Side-chain swaps in a minibinder against ribosomal silencing factor RsfS

The site on RsfS from Alphaproteobacteria posed a problem of mixed chemistry. Aromatic and aliphatic side chains lay close to acidic ones across a surface of strands, helices and loops, so a binder had to cover nonpolar patches while leaving the carboxylates with polar partners or access to water.

Target sequence: MVDLVETSLDDDKAEDITVIALAGKSSIAEYMVIASGRSSRQVGAMADHLAEKLKALGLGVTVEGKAAGDWVLLDAGDVVVHLFRPEVRAFYNLEKMWGVAPPARAMAPSAGSFAPTPA

Starting 64-residue binder: NPLLYLFRIFAEVTLAEVKMLEKRGFDPKKVERLKKMAEDILNSPNPKEADRDRFWEAMKDAVQ

Predicted complex (target, then binder):
Amino acid sequence: MVDLVETSLDDDKAEDITVIALAGKSSIAEYMVIASGRSSRQVGAMADHLAEKLKALGLGVTVEGKAAGDWVLLDAGDVVVHLFRPEVRAFYNLEKMWGVAPPARAMAPSAGSFAPTPA
Amino acid sequence: NPLLYLFRIFAEVTLAEVKMLEKRGFDPKKVERLKKMAEDILNSPNPKEADRDRFWEAMKDAVQ
Repeated sequence: MVDLVETSLDDDKAEDITVIALAGKSSIAEYMVIASGRSSRQVGAMADHLAEKLKALGLGVTVEGKAAGDWVLLDAGDVVVHLFRPEVRAFYNLEKMWGVAPPARAMAPSAGSFAPTPA
Repeated sequence: NPLLYLFRIFAEVTLAEVKMLEKRGFDPKKVERLKKMAEDILNSPNPKEADRDRFWEAMKDAVQ
């Protein structure tokens, strides 16, 4: 399932695809996938394509946040996918929450509070 | 105001995550606290980075 998610996002030209194995961290899911889209339209398209492919596998998929195109949460049970515009991703900073390094692009200064932090 | 926009989105995403945690049966007292914190940020005329930081500390506690 994670391979299908990564392939779909890569085909849609998602940036900075990050896969987090949640074993030993949380029972929310087995994997969390985080990816960036450069526009609201791309974020929406990635969400639509993913939802269709996951539904074709017979999975129950819940999609939240698609209307504005700034963020989308896809809940597919064992895999949870977050799609963000880059500035939203940097501010939300799920990588810090889960103890993984943010992508190099997300470390650049932004309008949010995320600044390069020592360590 | 770009910072207010980012806080609004933060609250919206975290409310979606709280709904997911409720569905998965996480501790209802912790989940309700997260929901209230996210709603407070969403409705605040002047949200602060400390509010985001406190939320993340509560989220870490709830999901572990």

Helix 1 of the binder ran from target Phe91 and Asp70, past Trp71, to Asp75 and Ile28. Helix 3 lay against target Phe91, Tyr92, Met97 and Trp98. All structures and outcomes were computed predictions, and none was measured in a laboratory. Each candidate was built on the current lead, meaning the best design up to that point, and every swap refers to a binder residue.

1. Put simply, Lys23Asn left the binder predicted to hold the target about as tightly as before. The helix 1 lysine had formed a hydrogen bond to target Thr62 and a salt bridge to Asp75, whereas the shorter asparagine found no lasting partner. Binder Glu12 gained a hydrogen bond to target Trp71, which may have compensated. The starting design remained the current lead.

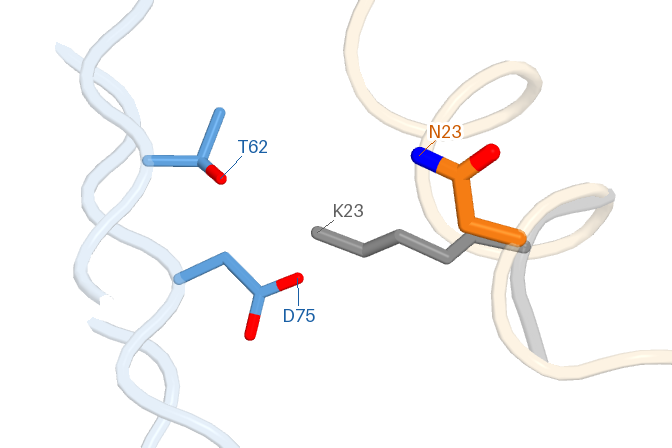
Lys23Asn beside target Thr62 and Asp75, with the old side chain in gray, the new one in orange and target residues in blue. Only one of the repeated predictions is pictured each time, with dashes for its possible hydrogen bonds; a bond that most other predictions lack is treated as absent in the text.

2. When edited by Val13Pro and Val63Ile, the binder was expected to bind less strongly. Position 13 kept target Trp71 and Tyr92 but lost Phe84, and binder Ile9 lost target Trp71. On helix 3, position 63 exchanged target Ile28 for Met97. Proline lacks the amide hydrogen that a helix needs and may have distorted helix 1, although its effect was not isolated. Both swaps were dropped.

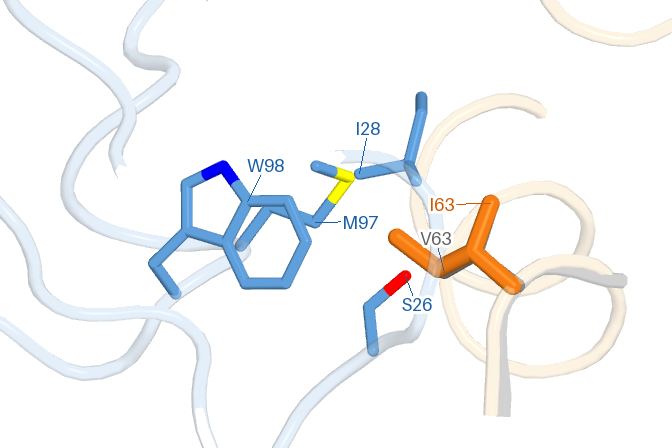
Val63Ile with target Ser26, Ile28, Met97 and Trp98.

3. For Glu17Leu with Arg24Lys, predicted affinity was essentially flat. Leucine, on helix 1, gave up hydrogen bonds to target His82 and Tyr92 but rested against Leu73 and His82, possibly an even trade of polar for nonpolar contact. Lysine reproduced the arginine's salt bridge to target Asp75 and its hydrogen bonds to the backbone of Ile28 and Gly77. The pair was not adopted.

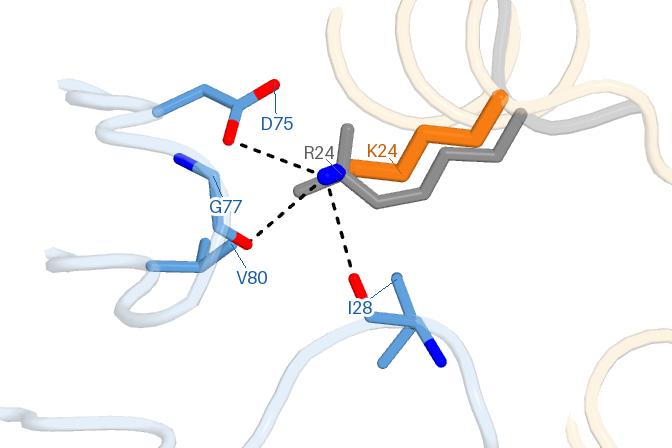
Arg24Lys with target Ile28, Asp75, Gly77 and Val80.

4. Relative to the current lead, Lys23Arg with Arg52Lys made the modelled interaction stronger. Binder Arg23 lay against target Thr62 and formed salt bridges with Glu64 as well as Asp75, a span suited to its long side chain and broad guanidinium group. On helix 3, binder Lys52 preserved the packing and backbone hydrogen bond at target Phe91. The contacts suggested a role for position 23 without establishing it. Both swaps were carried forward.

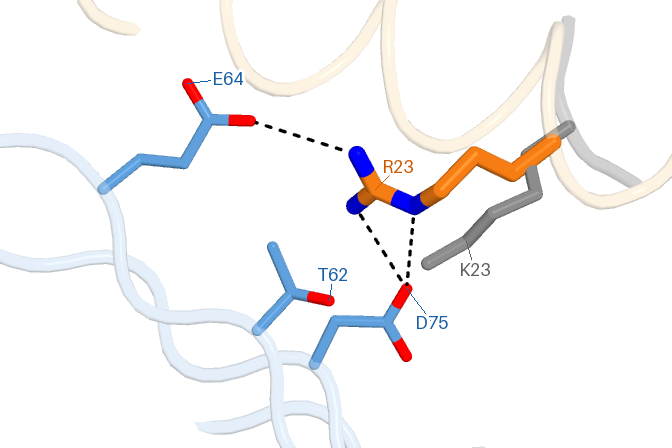
Lys23Arg with target Thr62, Glu64 and Asp75.

5. Ala16Tyr with Phe26His made the binder stick less tightly in the prediction. Despite its size, the helix 1 tyrosine met the same target residues as alanine, Glu64 and Trp71. Phe26, in a binder loop, had covered target Ile28, but histidine only grazed Ile28 and Ser27. A more polar ring plausibly suited that aliphatic surface less well, though either swap could have contributed. The candidate was set aside.

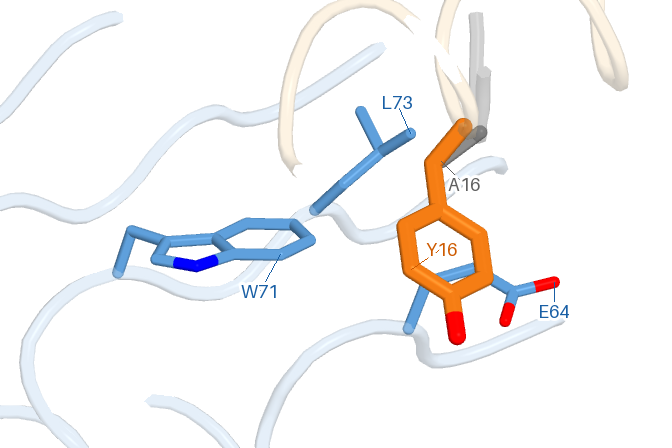
Ala16Tyr with target Glu64, Trp71 and Leu73.

6. With Glu17Gln and Arg23Leu, the binder was predicted to bind less strongly. Glutamine kept the hydrogen bond to target Tyr92 but not that to His82. Leucine made no persistent contact, forfeiting the salt bridges to target Glu64 and Asp75. Binder Arg24 and Lys60 also lost their packing on target Ile28 and Met97, respectively. Removing a positive charge beside acidic residues probably contributed, and neither swap was kept.

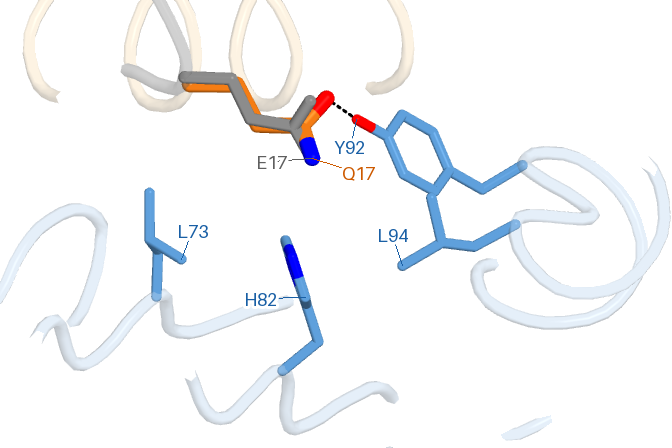
Glu17Gln with target Leu73, His82, Tyr92 and Leu94.

7. Val13Ala with Met20Gln registered no clear change in computed affinity. Alanine no longer reached target Phe84. Glutamine, further along helix 1, lost target Val80 but donated a hydrogen bond to Asp75. Elsewhere, binder Arg23 lost its salt bridge to that aspartate, and binder Glu12 stopped resting on target Trp71. The new hydrogen bond may have offset some of these losses. The current lead was unchanged.

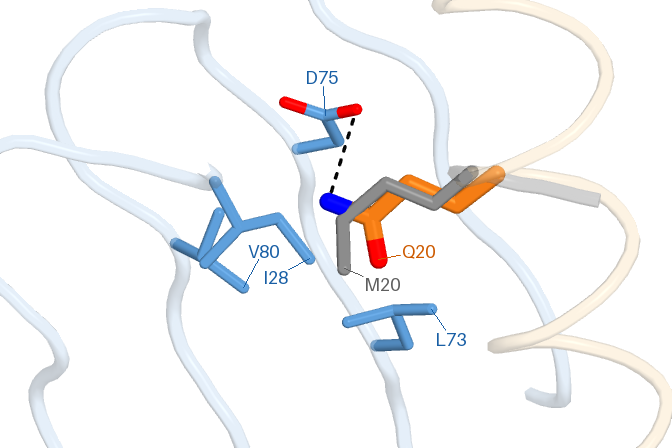
Met20Gln with target Ile28, Leu73, Asp75 and Val80.

8. Compared with the current lead, Phe10Val with Met59Trp weakened the predicted interaction. Valine, on helix 1, still touched target Phe91 and Tyr92, and tryptophan, on helix 3, reached target Trp98 in addition to Met97. Binder Thr14 and Val63 lost packing on target Tyr92 and Ser26, respectively, while other contacts formed. Valine may have covered the aromatic patch too thinly, or the bulky indole may have shifted helix 3. Both swaps were discarded.

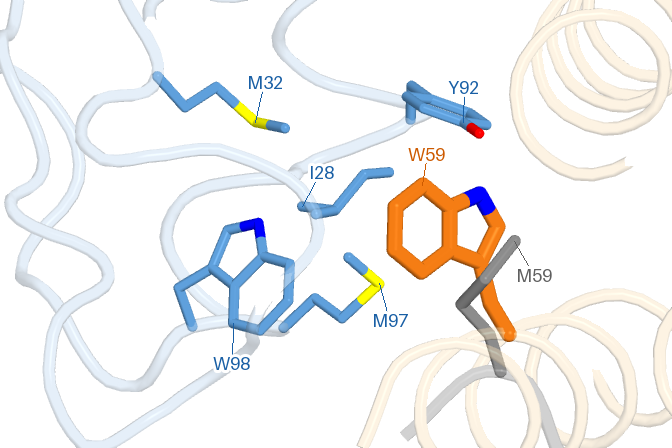
Met59Trp with target Ile28, Tyr92, Met97 and Trp98.

9. For Phe7Val with Glu17Val, predicted affinity went down. Position 7 stayed against target Phe91 with a smaller side chain. Position 17 lost its hydrogen bonds and only brushed target Leu73, His82 and Tyr92, without the packing that leucine had supplied in candidate 3. Contacts elsewhere with target Tyr92, Ile28 and Ser26 also lapsed. Valine's short reach and modest helix propensity could both have mattered on helix 1. Neither swap was retained.

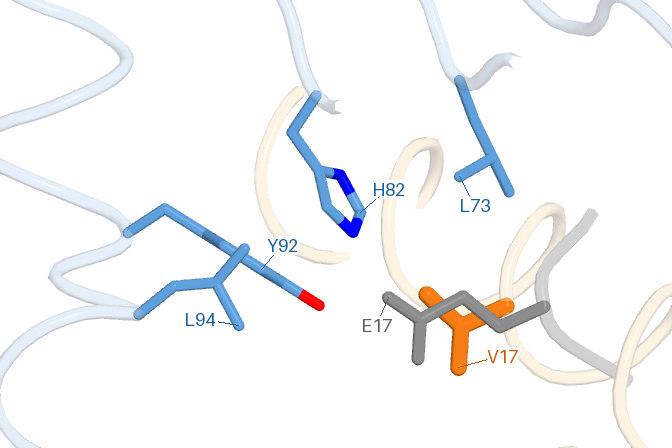
Glu17Val with target Leu73, His82, Tyr92 and Leu94.

10. In short, Lys52Arg with Trp56Met was predicted to leave the binder sticking much as before. The restored arginine engaged target Phe91 just as lysine had. Methionine, a turn further along helix 3, kept target Tyr92 and Met97 but lost Leu94, suggesting that a flexible nonpolar chain could do much of the indole's work. The current lead stayed in place.

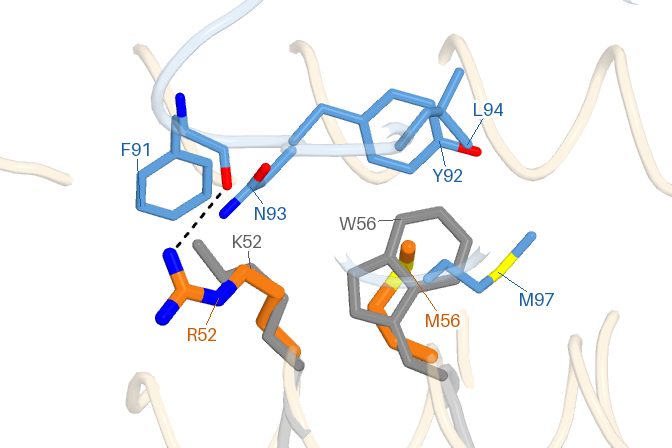
Trp56Met and Lys52Arg with target Phe91, Tyr92, Leu94 and Met97.

11. Once edited by Tyr5Arg and Arg24Lys, the binder was expected to bind more strongly. Early in helix 1, arginine replaced the tyrosine's hydrogen bond and packing at target Asp70 with a salt bridge. Binder Lys24 preserved the polar contacts at its position, and binder Glu17, Met20 and Val63 gained packing on target Tyr92, Leu73 and Ile28, respectively. The new charge pair was a plausible cause, but neither swap was tested alone. Both entered the current lead.

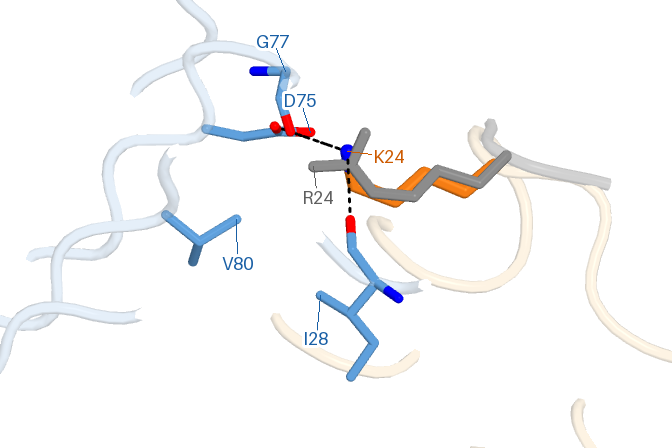
Arg24Lys beside target Ile28, Asp75, Gly77 and Val80.

12. Relative to the current lead, Glu12Pro with Met20Tyr made the modelled interaction far weaker. Proline lost the glutamate's contact with target Trp71, and tyrosine lost the methionine's contacts with target Leu73 and Val80. Packing by binder Val13, Ala16 and Glu17 also diminished, and binder Arg5 came near the like-charged target Arg85. Such widespread changes suggested that helix 1 had been unseated by the proline, the rigid ring or both. The candidate was rejected.

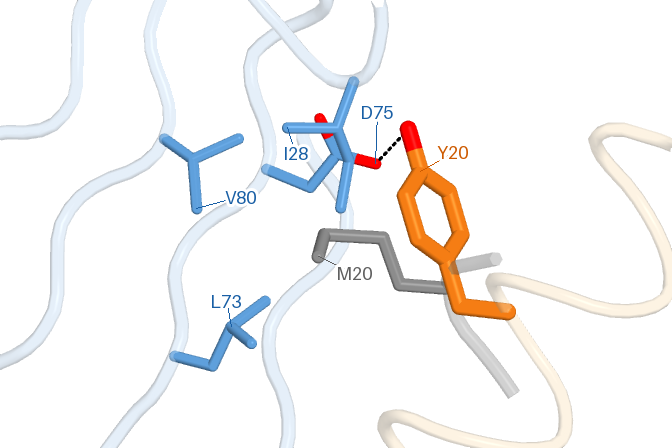
Met20Tyr with target Ile28, Leu73, Asp75 and Val80.

13. Put simply, Met59Phe with Lys60Leu tightened the binder's predicted hold. Both helix 3 positions had previously rested only on target Met97. Phenylalanine added target Ile28 and Trp98, and leucine also reached Trp98, so the pair probably buried this hydrophobic patch more fully. Tryptophan at position 59 had not engaged target Ile28 in candidate 8, although the different accompanying swaps limited that comparison. Both swaps were carried forward.

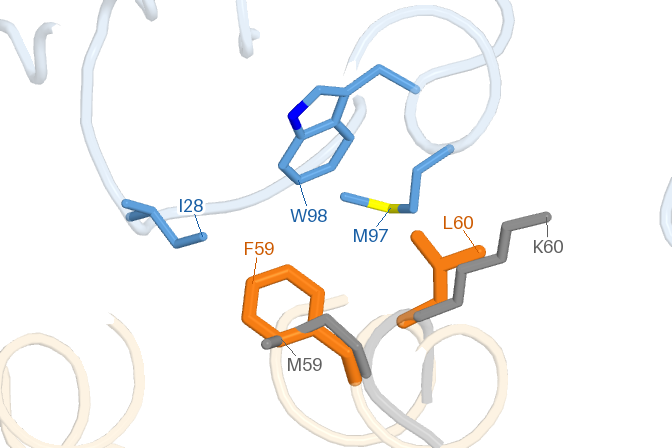
Met59Phe and Lys60Leu with target Ile28, Met97 and Trp98.

14. With Ala16Tyr and Glu49Met, the binder was expected to bind about as strongly as before. Tyrosine again met target Glu64 and Trp71, while methionine on helix 3 settled against target Phe91, which glutamate had scarcely reached. Binder Lys52 and Trp56 gained contacts with target Tyr92, but binder Glu12 and Val13 lost target Trp71 and Phe84, respectively. Gains on helix 3 may have balanced losses on helix 1. Neither swap was adopted.

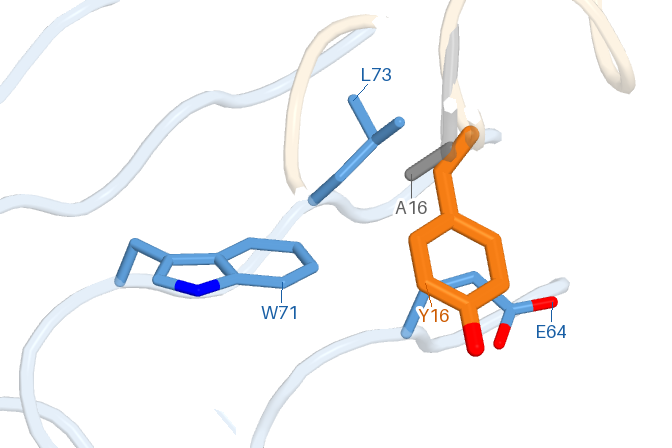
Ala16Tyr beside target Glu64, Trp71 and Leu73.

15. For Asn1Gly, predicted affinity went up. Neither asparagine nor glycine, at the binder's N-terminus, made a stable contact with the target, so the contacts did not explain the gain. The swap was kept.

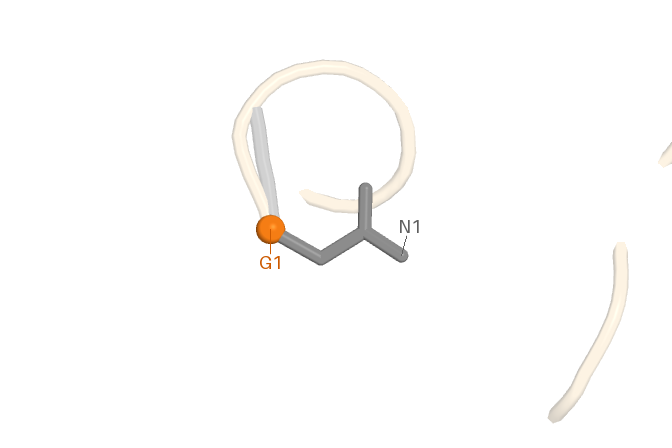
Asn1Gly, with no target residue near enough to be drawn.

16. Against the current lead, Thr14Ala with Trp56Met made the computed interaction neither clearly stronger nor weaker. Threonine on helix 1 had leaned on target Tyr92, which alanine only skimmed. Methionine again kept target Tyr92 and Met97 while losing Leu94. Binder Glu17 gained packing on target Tyr92, perhaps making up for the smaller side chains. The swaps were not kept.

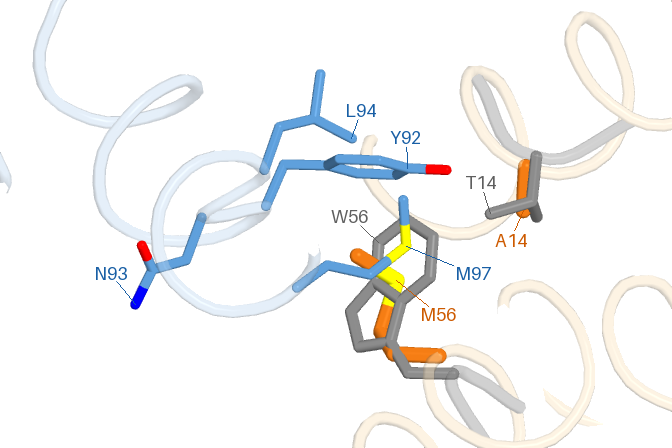
Trp56Met and Thr14Ala with target Tyr92, Asn93, Leu94 and Met97.

The best design overall was candidate 15, which carried Asn1Gly, Tyr5Arg, Lys23Arg, Arg24Lys, Arg52Lys, Met59Phe and Lys60Leu. Its predicted binding was far better than that of the starting design, and its interface was modelled with confidence.

Final sequence: GPLLRLFRIFAEVTLAEVKMLERKGFDPKKVERLKKMAEDILNSPNPKEADKDRFWEAFLDAVQ

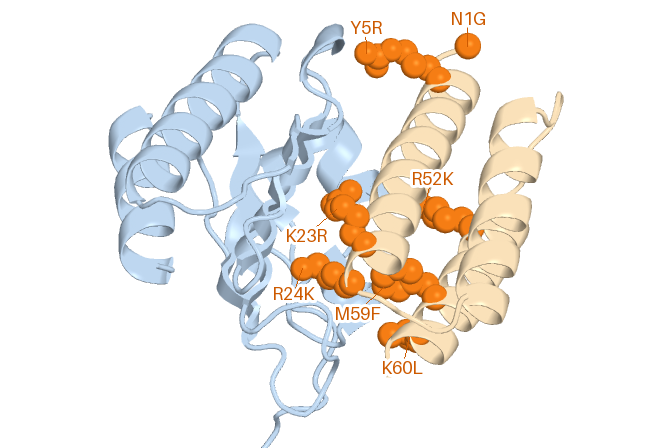
The whole final complex, with the target in pale blue, the binder in pale orange and side chains that differ from the start as orange spheres.

The predictions favored an unbroken helix 1 with a nonpolar face and positive charges near both ends. Binder Leu6, Phe7, Ile9, Phe10 and Val13 covered the target surface formed by Trp71, Phe84, Val88, Phe91 and Tyr92. Binder Met20 fitted among target Ile28, Leu73 and Val80, with binder Leu21 and Phe26 adding cover for that isoleucine. Among the charges, the preferred designs placed arginine at position 5 against target Asp70, and arginine at 23 and lysine at 24 near target Asp75, although arginine at 24 made the same polar contacts. Position 17 appeared to accept either glutamate, hydrogen bonded to target His82 and Tyr92, or a leucine long enough to pack.

On helix 3, the predictions favored phenylalanine at 59 together with leucine at 60 over target Ile28, Met97 and Trp98. Position 52 tolerated lysine or arginine, and position 56 tryptophan or methionine. The features to avoid were those of candidates with weaker predicted binding: proline within helix 1, valine at 7, 10 or 17, tyrosine at 20, leucine at 23, histidine at 26 and tryptophan at 59. Each was tested alongside another swap, so its individual cost remained an inference.